Q: The target is the Listeria immunity protein Imm6: MLTDFERISSNGQVALLLVLSEKISSRISDSKNFAIARKGLDDCWEWVEEKKIEADALYWYLENLDDTGILTVMQTEEDDGKLKAWICIADAVVFTIKEAYAFQDDKYLPATIEAVNIDTVEEFDTNFEDIYDLASANKEKIINYFLELQGDQRINKNDLLKNVNNIFG

The starting binder is an antibody Fv: VH: EVQLVESGGGLVQPGGSLRLSCSASGFKFANGPLHWVRQVPGKGLVWISFTWLFLSWKAYADSVRGRFIISRDNAKNTLYLEMNNLRGEDTAVYYCARMLRKQEDWGQGTLVTVSS VL: DIQLTQSPDSLAVSLGERATINCKSSQSFEESKGGHPQLNWYQQRPGQPPRLLIHWNSKRASGVPDRFSGSGFGTDFTLTITSLQAEDVAIYYCQQLSIINVTFGQGTKLEIK

The predicted pose of the binder on its target:
Amino acid sequence: MLTDFERISSNGQVALLLVLSEKISSRISDSKNFAIARKGLDDCWEWVEEKKIEADALYWYLENLDDTGILTVMQTEEDDGKLKAWICIADAVVFTIKEAYAFQDDKYLPATIEAVNIDTVEEFDTNFEDIYDLASANKEKIINYFLELQGDQRINKNDLLKNVNNIFG
Amino acid sequence: EVQLVESGGGLVQPGGSLRLSCSASGFKFANGPLHWVRQVPGKGLVWISFTWLFLSWKAYADSVRGRFIISRDNAKNTLYLEMNNLRGEDTAVYYCARMLRKQEDWGQGTLVTVSS
Amino acid sequence: DIQLTQSPDSLAVSLGERATINCKSSQSFEESKGGHPQLNWYQQRPGQPPRLLIHWNSKRASGVPDRFSGSGFGTDFTLTITSLQAEDVAIYYCQQLSIINVTFGQGTKLEIK
């Protein structure tokens, strides 16, 4: 995943992590804390589609002064599978936030966002594979789909999910 | 019941190495940051390091960066602190701690003495 | 890095009276971009590990009596102990907690007068 991931466009990289996050979000959909993850993912999708949401507004979903962010909520998760889903979603959200700060050309990054790199993607992949059985041939098809997206191609969530759902099996 | 139990403290010569362990029980080991904090006898608390599964995050106080290595074994529910190139100023009681935003758990500490 | 300075270094207060401990931060908690630092207060009685008293500036930890309260804003924070009791003899620490790091103040020793 790592070598091929780096060849995907920036928009495609965000979209890939968001698509995979949608597949495992059902693991936590019965949590009373699910709303922060759902809303965070929704606004990350809107950002990659429209580029209009400010990076600081996305960051609010990760952690905030109300103590209700994803990082706070995941510390209370006691189920191992659900915790791994929270980590995947947090990784997708921090990756999106980093791209949003880069898009705005901000000079200052939160320390959490400065830490985002290719190891963040490896963390996502490892946790995802522990909770979602994705056959190697289907993983390659998904990666190849995102490799073929043009860098300037507009992302549409519903079109992407429609095109790749058959691959997930 | 949450329990954190430190071990591996002892007497070591300057320049030596020591590995501390912290055995954890009574909570989900992976769900938050785990910390090492030290206290020179009669002095204040000084944070040393933490690790968190999220982002494989590790952070160190400036005084130990490059000499101490924090790690964890989730299968054994054990936190480690590998201390290298020890100095007299590293003499302290070392605490293992879980510091969540609404609760905390501390061990009883293990004494490290760096002396010739 | 955020540095925390407590005042006074020690104080003696009569039973039943009010004790006030201050903590000053080198950087405003309100102006931190990401890593939102949380200001906490700890109590450490002789021979015991530290105990969380106050988290998030003003919220008492479980089992902490209402005579303990925290307040503050920006760089200036206060722990107040009303109706002081003998069991309150301890060293008190303010603490900055963030996903970047953790910092403790130098401590304030509280004694009964």
């Amino acid at each position: 995943m790592l070598t091929d991931f780096e060849r995907i466009s920036s928009n495609g990289q965000v979209a890939l992590l968001l698509v995979l996050s949608e597949k495992i979000s059902s693991r936590i959909s019965d949590s009373k804390n699910f709303a922060i993850a759902r809303k965070g993912l929704d606004d990350c999708w809107e950002w990659v589609e429209e580029k209009k949401i400010e990076a600081d507004a996305l960051y609010w979903y990760l952690e905030n002064l109300d103590d209700t962010g994803i990082l706070t909520v995941m510390q209370t998760e006691e189920d191992d599978g659900k915790l791994k889903a929270w980590i995947c979603i947090a990784d997708a959200v921090v990756f999106t936030i980093k791209e949003a700060y880069a898009f705005q050309d901000d000079k200052y990054l939160p320390a959490t966002i400065e830490a985002v790199n290719i190891d963040t993607v490896e963390e996502f992949d490892t946790n995802f594979e522990d909770i979602y059985d994705l056959a190697s041939a289907n993983k390659e098809k998904i990666i190849n789909y995102f490799l073929e997206l043009q860098g300037d191609q507009r992302i549409n969530k519903n079109d992407l999910l429609k095109n790749v759902n058959n691959i997930f099996g | 019941e949450v329990q954190l139990v430190e071990s591996g403290g002892g007497l070591v010569q300057p320049g030596g190495s020591l590995r501390l362990s912290c055995s954890a029980s009574g909570f989900k080991f992976a769900n938050g940051p785990l910390h090492w904090v030290r206290q020179v006898p009669g002095k204040g608390l000084v944070w040393i390091s933490f690790t968190w599964l999220f982002l494989s995050w590790k952070a160190y106080a400036d005084s130990v960066r490059g000499r101490f290595i924090i790690s964890r074994d989730n299968a054994k529910n054990t936190l480690y602190l590998e201390m290298n190139n020890l100095r007299g100023e590293d003499t302290a009681v070392y605490y293992c701690a879980r510091m969540l935003r609404k609760q905390e758990d501390w061990g009883q500490g293990t004494l490290v003495t760096v002396s010739s | 890095d955020i540095q925390l300075t407590q005042s006074p270094d020690s104080l003696a207060v009569s039973l039943g009276e009010r004790a006030t401990i201050n903590c000053k931060s080198s950087q405003s908690f309100e102006e931190s971009k990401g890593g939102h630092p949380q200001l906490n207060w700890y109590q450490q009685r002789p021979g015991q590990p530290p105990r969380l008293l106050i988290h998030w500036n003003s919220k008492r930890a479980s089992g902490v009596p209402d005579r303990f309260s925290g307040s503050g804003f920006g760089t200036d924070f206060t722990l107040t102990i009303t109706s002081l009791q003998a069991e309150d003899v301890a060293i008190y620490y303010c603490q900055q907690l963030s996903i970047i790091n953790v910092t403790f103040g130098q401590g304030t020793k509280l004694e009964i007068k």

Where do they meet?

A: At a largely helical site, where hydrophobic target residues such as L71, M74 and A90 lie among acidic ones such as E63, D67, E78 and E123. All structures and binding effects here are computational predictions, with no experimental measurements behind them. Binder residues carry HC or LC for heavy or light chain, numbered sequentially along each; unlabelled residues are the target's. Each round is compared with the reference, the best design so far.

Q: The first round changes I to W at LC position 99. Is binding impaired?

A: Not at all; it's predicted to be enhanced. In CDR-L3, isoleucine rests against T112, whereas tryptophan lies against E63, L71, T72 and Q75. HC R101 also gains a backbone hydrogen bond to Q75. The broad ring probably covers enough surface to outweigh contacts lost by HC W52 and LC G35. This becomes the reference.

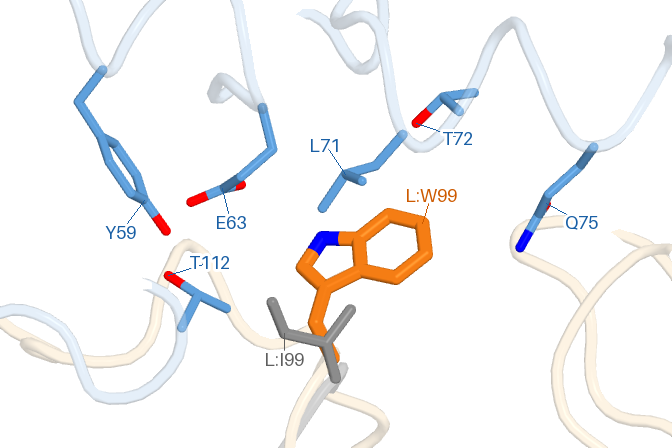
LC I to W at position 99, with the old side chain gray, the new one orange, and target residues including E63, L71, Q75 and T112 blue. The close-ups each come from a single predicted structure, whose polar contacts are dashed; the text follows the consensus of the predictions, so the two can differ.

Q: Is binding diminished with H to W at LC position 36?

A: Yes, greatly, in the prediction. This CDR-L1 histidine sits against E63, N64 and L65, and its backbone hydrogen-bonds to E63. Tryptophan reaches Y59 but gives up N64 and that bond, perhaps because its bulk shifts the loop. Histidine stays.

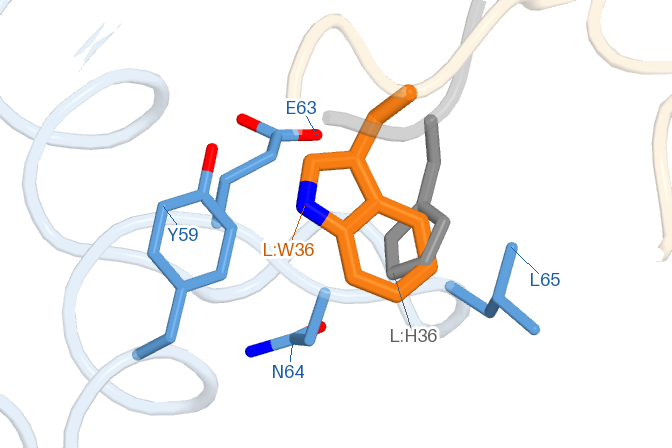
LC H to W at position 36, with target Y59, E63, N64 and L65.

Q: Does L to I at HC position 100 bring stronger binding?

A: No, predicted binding weakens. Both side chains touch Q75 from CDR-H3, but with isoleucine, HC N31 and HC R101 lose their hydrogen bonds to that residue. Branching nearer the backbone may disturb these neighbours, so leucine stays.

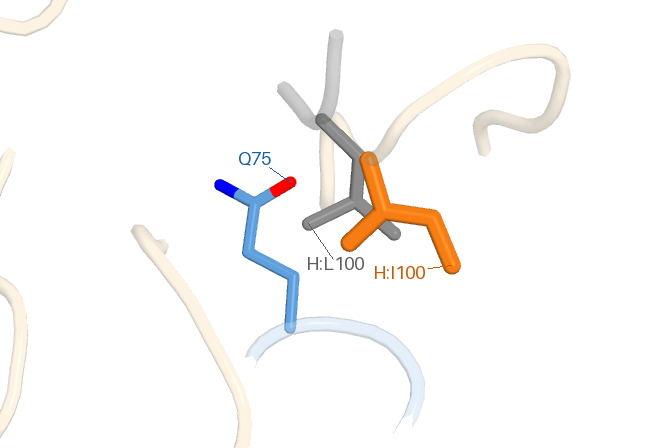
HC L to I at position 100, with target Q75.

Q: Is binding impaired by R to A at HC position 101?

A: Yes, the prediction is severe impairment. This CDR-H3 arginine forms a salt bridge with D67 and a backbone hydrogen bond to Q75. Alanine, short and uncharged, only grazes D67, and LC H36 loses its bond to E63. Arginine looks like an anchor, and it stays.

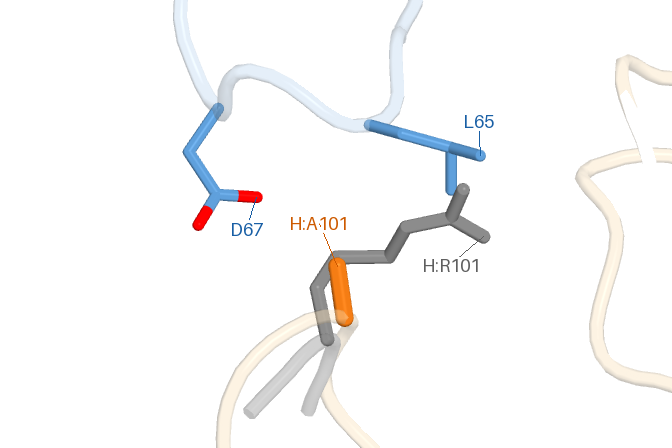
HC R to A at position 101, with the old binder overlaid on the new pose near target L65 and D67.

Q: Is binding diminished in the variant with L to R at HC position 55?

A: Yes, it is predicted to be diminished. In CDR-H2, leucine lies against T120. Arginine keeps the backbone bond to E123 and adds a hydrogen bond to the T112 backbone, but leaves T120. Its charge finds no salt bridge, which may make this a poor trade. The edit is dropped.

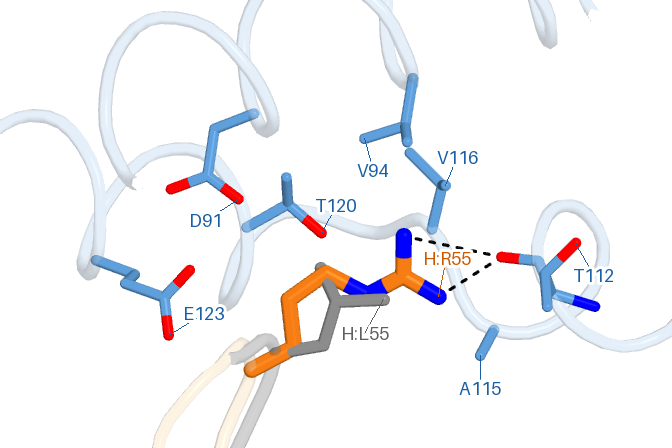
HC L to R at position 55, with target T112, T120 and E123.

Q: Does K to H at HC position 28 strengthen binding?

A: Yes, stronger binding is predicted. In the reference, this CDR-H1 lysine only brushes E78 and D80. Histidine settles against both and L83, hydrogen-bonding to D80 and, through its backbone, to E78. HC N31 gains contacts with E78 and L83 too. A compact polar ring seems to suit this acidic patch better than a flexible positive chain. This is the new reference, with LC W99 retained.

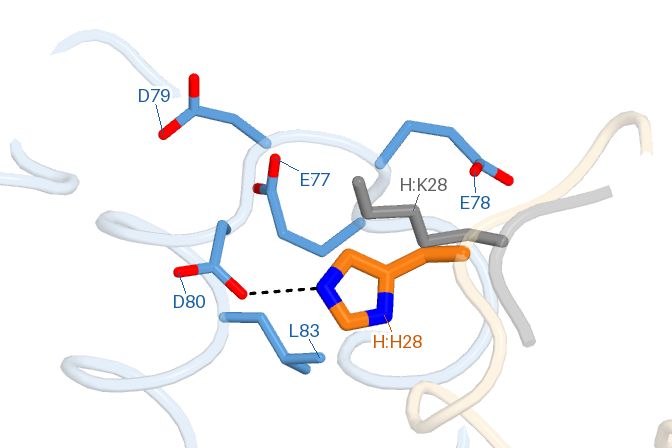
HC K to H at position 28, with target E78, D80 and L83.

Q: Is binding impaired by A to Y at HC position 30?

A: No, it's predicted to be preserved. Alanine in CDR-H1 scarcely reaches L83, while tyrosine lies against I87 and hydrogen-bonds to E123 and N127. However, HC H28 loses its bonds to E78 and D80, so gains and losses plausibly cancel. Alanine stays.

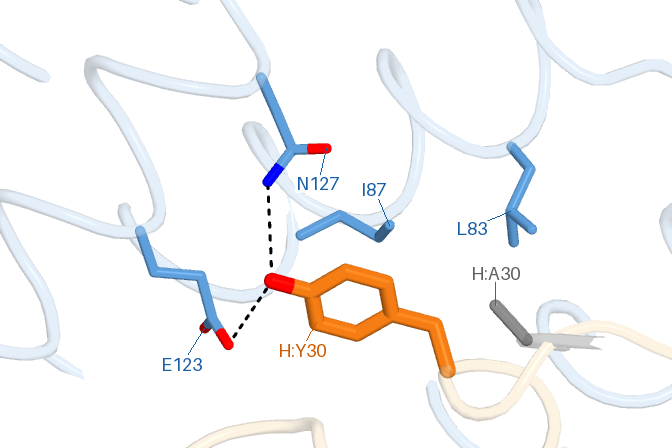
HC A to Y at position 30, with target L83, I87, E123 and N127.

Q: Is binding diminished with R to Q at HC position 101?

A: Yes, computed binding falls sharply. Glutamine touches D67 and hydrogen-bonds to T72, but the salt bridge and the backbone bond to Q75 disappear. Polarity without charge appears insufficient here, and the reference stands.

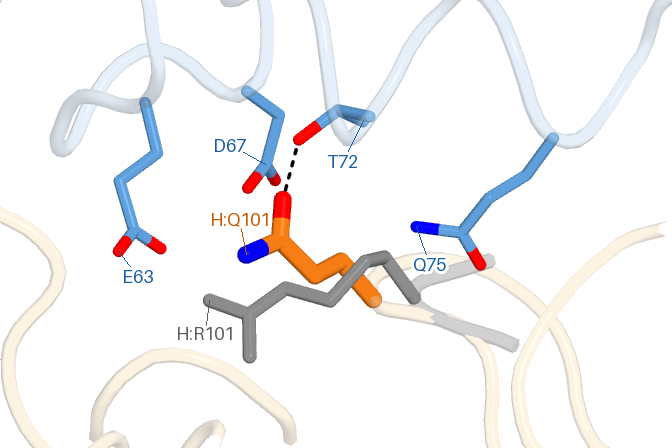
HC R to Q at position 101, with target D67, T72 and Q75.

Q: Does N to V at HC position 31 bring stronger binding?

A: No, it weakens in the prediction. This CDR-H1 asparagine hydrogen-bonds to E78 and the backbones of Q75 and E77, and touches L83. Valine merely leans on Q75. Its side chain cannot hydrogen-bond, which likely explains the decline. Asparagine stays.

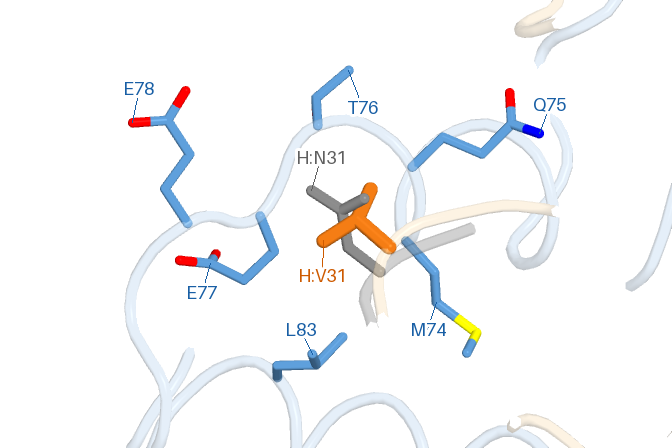
HC N to V at position 31, with target Q75, E77, E78 and L83.

Q: Is binding impaired by H to M at LC position 36?

A: Yes, modelled binding is impaired. Methionine keeps touching E63, N64 and L65 and adds Y59, but loses the side-chain and backbone bonds to E63. HC R101 also switches its salt bridge from D67 to E63. As with tryptophan, reaching Y59 seems not to compensate for lost hydrogen bonding. Histidine stays.

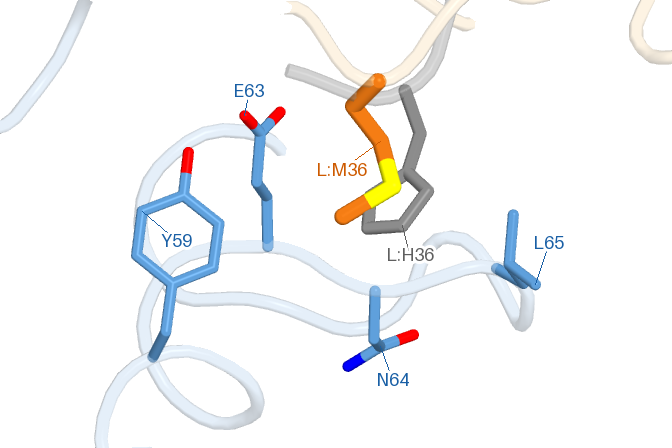
LC H to M at position 36, with target Y59, E63, N64 and L65.

Q: Is binding diminished with F to H at HC position 54?

A: Yes, it is expected to drop. Phenylalanine in CDR-H2 nestles against L71, M74 and A90. Histidine leaves them and has only glancing contact with D91 and E123. This hydrophobic patch probably needs a nonpolar partner, so phenylalanine stays.

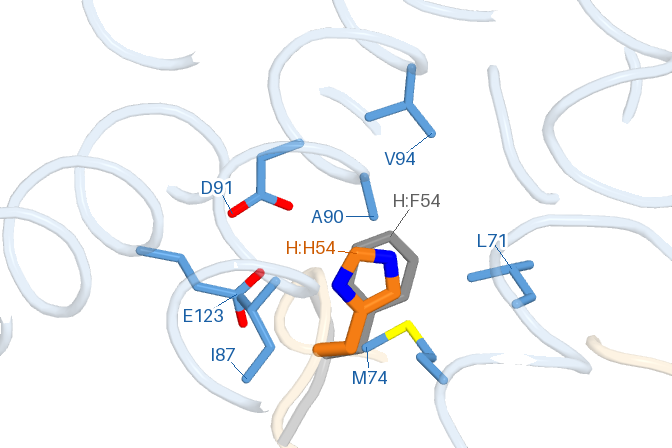
HC F to H at position 54, with target L71, M74, A90, D91 and E123.

Q: Does W to L at LC position 99 give stronger binding?

A: No, predicted binding weakens greatly. Leucine still touches E63 and L71 but not Q75, and HC N31, HC R101 and LC H36 lose hydrogen bonds. Together with the isoleucine comparison, this suggests that the ring's breadth matters beyond hydrophobicity alone. Tryptophan stays.

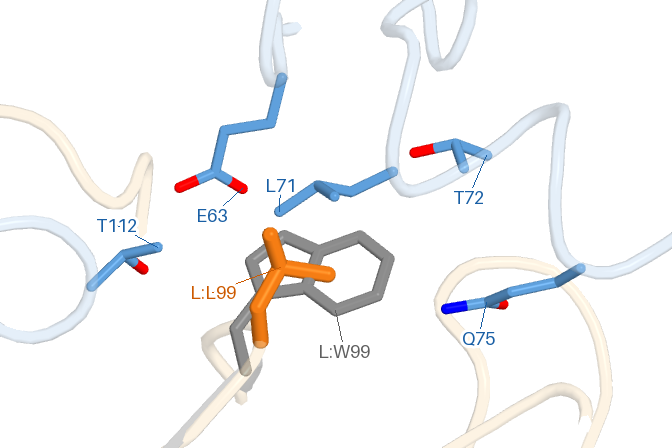
LC W to L at position 99, with target E63, L71 and Q75.

Q: Is binding impaired by R to L at HC position 101?

A: Yes, heavily, according to the prediction. Leucine rests against D67 and T72, without the salt bridge or the bond to Q75. Small, polar and hydrophobic replacements all fare badly, pointing to arginine's charge and reach. The reference stands.

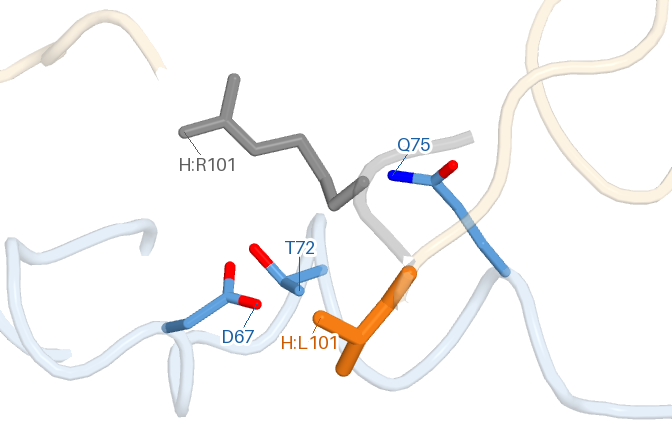
HC R to L at position 101, with target D67, T72 and Q75.

Q: Is binding diminished with G to K at LC position 34?

A: No, it is predicted to stay about level. Glycine in CDR-L1 hardly meets A111, whereas lysine forms a salt bridge with D56 and lies against Y59 and P110. HC S56 loses its backbone bond to E123, but the contacts don't clearly explain the lack of gain. Glycine stays.

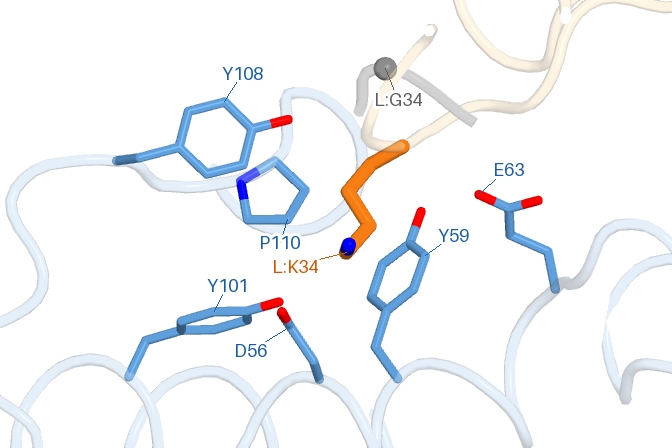
LC G to K at position 34, with the old binder overlaid on the new pose near target D56, Y59 and P110.

Q: Does L to Y at HC position 55 bring stronger binding?

A: No, computed binding is much weaker. Tyrosine moves to L71 and V94, abandoning T120 and the backbone bond to E123, while HC H28 and HC N31 lose their bonds to E78. Like arginine, it is larger than leucine and leaves T120, suggesting limited room here. Leucine stays.

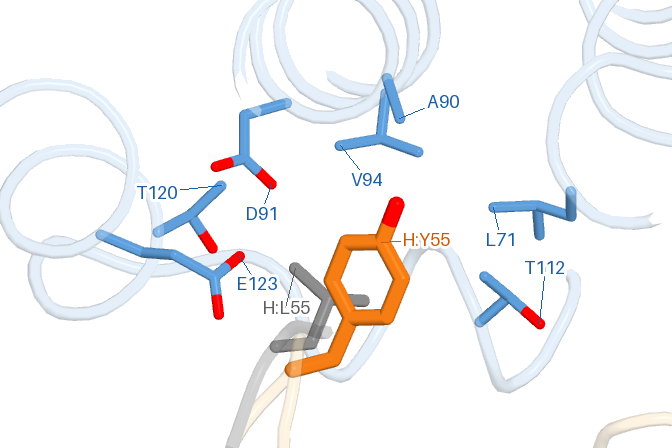
HC L to Y at position 55, with target L71, V94, T120 and E123.

Q: Which design is best overall?

A: The one combining I to W at LC position 99 with K to H at HC position 28. It is predicted to bind far better than the start, with a confidently modelled interface.

Its sequence is: VH: EVQLVESGGGLVQPGGSLRLSCSASGFHFANGPLHWVRQVPGKGLVWISFTWLFLSWKAYADSVRGRFIISRDNAKNTLYLEMNNLRGEDTAVYYCARMLRKQEDWGQGTLVTVSS VL: DIQLTQSPDSLAVSLGERATINCKSSQSFEESKGGHPQLNWYQQRPGQPPRLLIHWNSKRASGVPDRFSGSGFGTDFTLTITSLQAEDVAIYYCQQLSWINVTFGQGTKLEIK

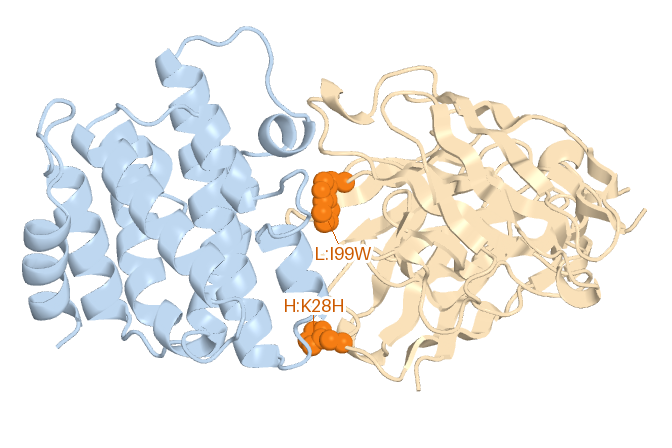
The final complex, with the target pale blue, the binder pale orange and the changed side chains as orange spheres.

Q: What does this target want from a binder?

A: The predictions favor nonpolar packing around L71, supported by well-placed polar contacts. That means a broad tryptophan at LC 99 spanning E63, L71 and Q75, and phenylalanine at HC 54 against L71, M74 and A90. Leucine suits both HC 55, by T120, and HC 100, by Q75. Among the acidic residues, they favor arginine at HC 101 for D67, histidine at LC 36 for E63, and histidine at HC 28 with asparagine at HC 31 for the stretch around E78.

They argue against removing the charge at HC 101, shrinking LC 99, enlarging HC 55, branching HC 100 nearer the backbone, making HC 54 polar, or putting hydrophobic residues at HC 31 or LC 36. Extra contacts from HC 30 or LC 34 bring no predicted gain, so an addition is best judged alongside what it displaces elsewhere.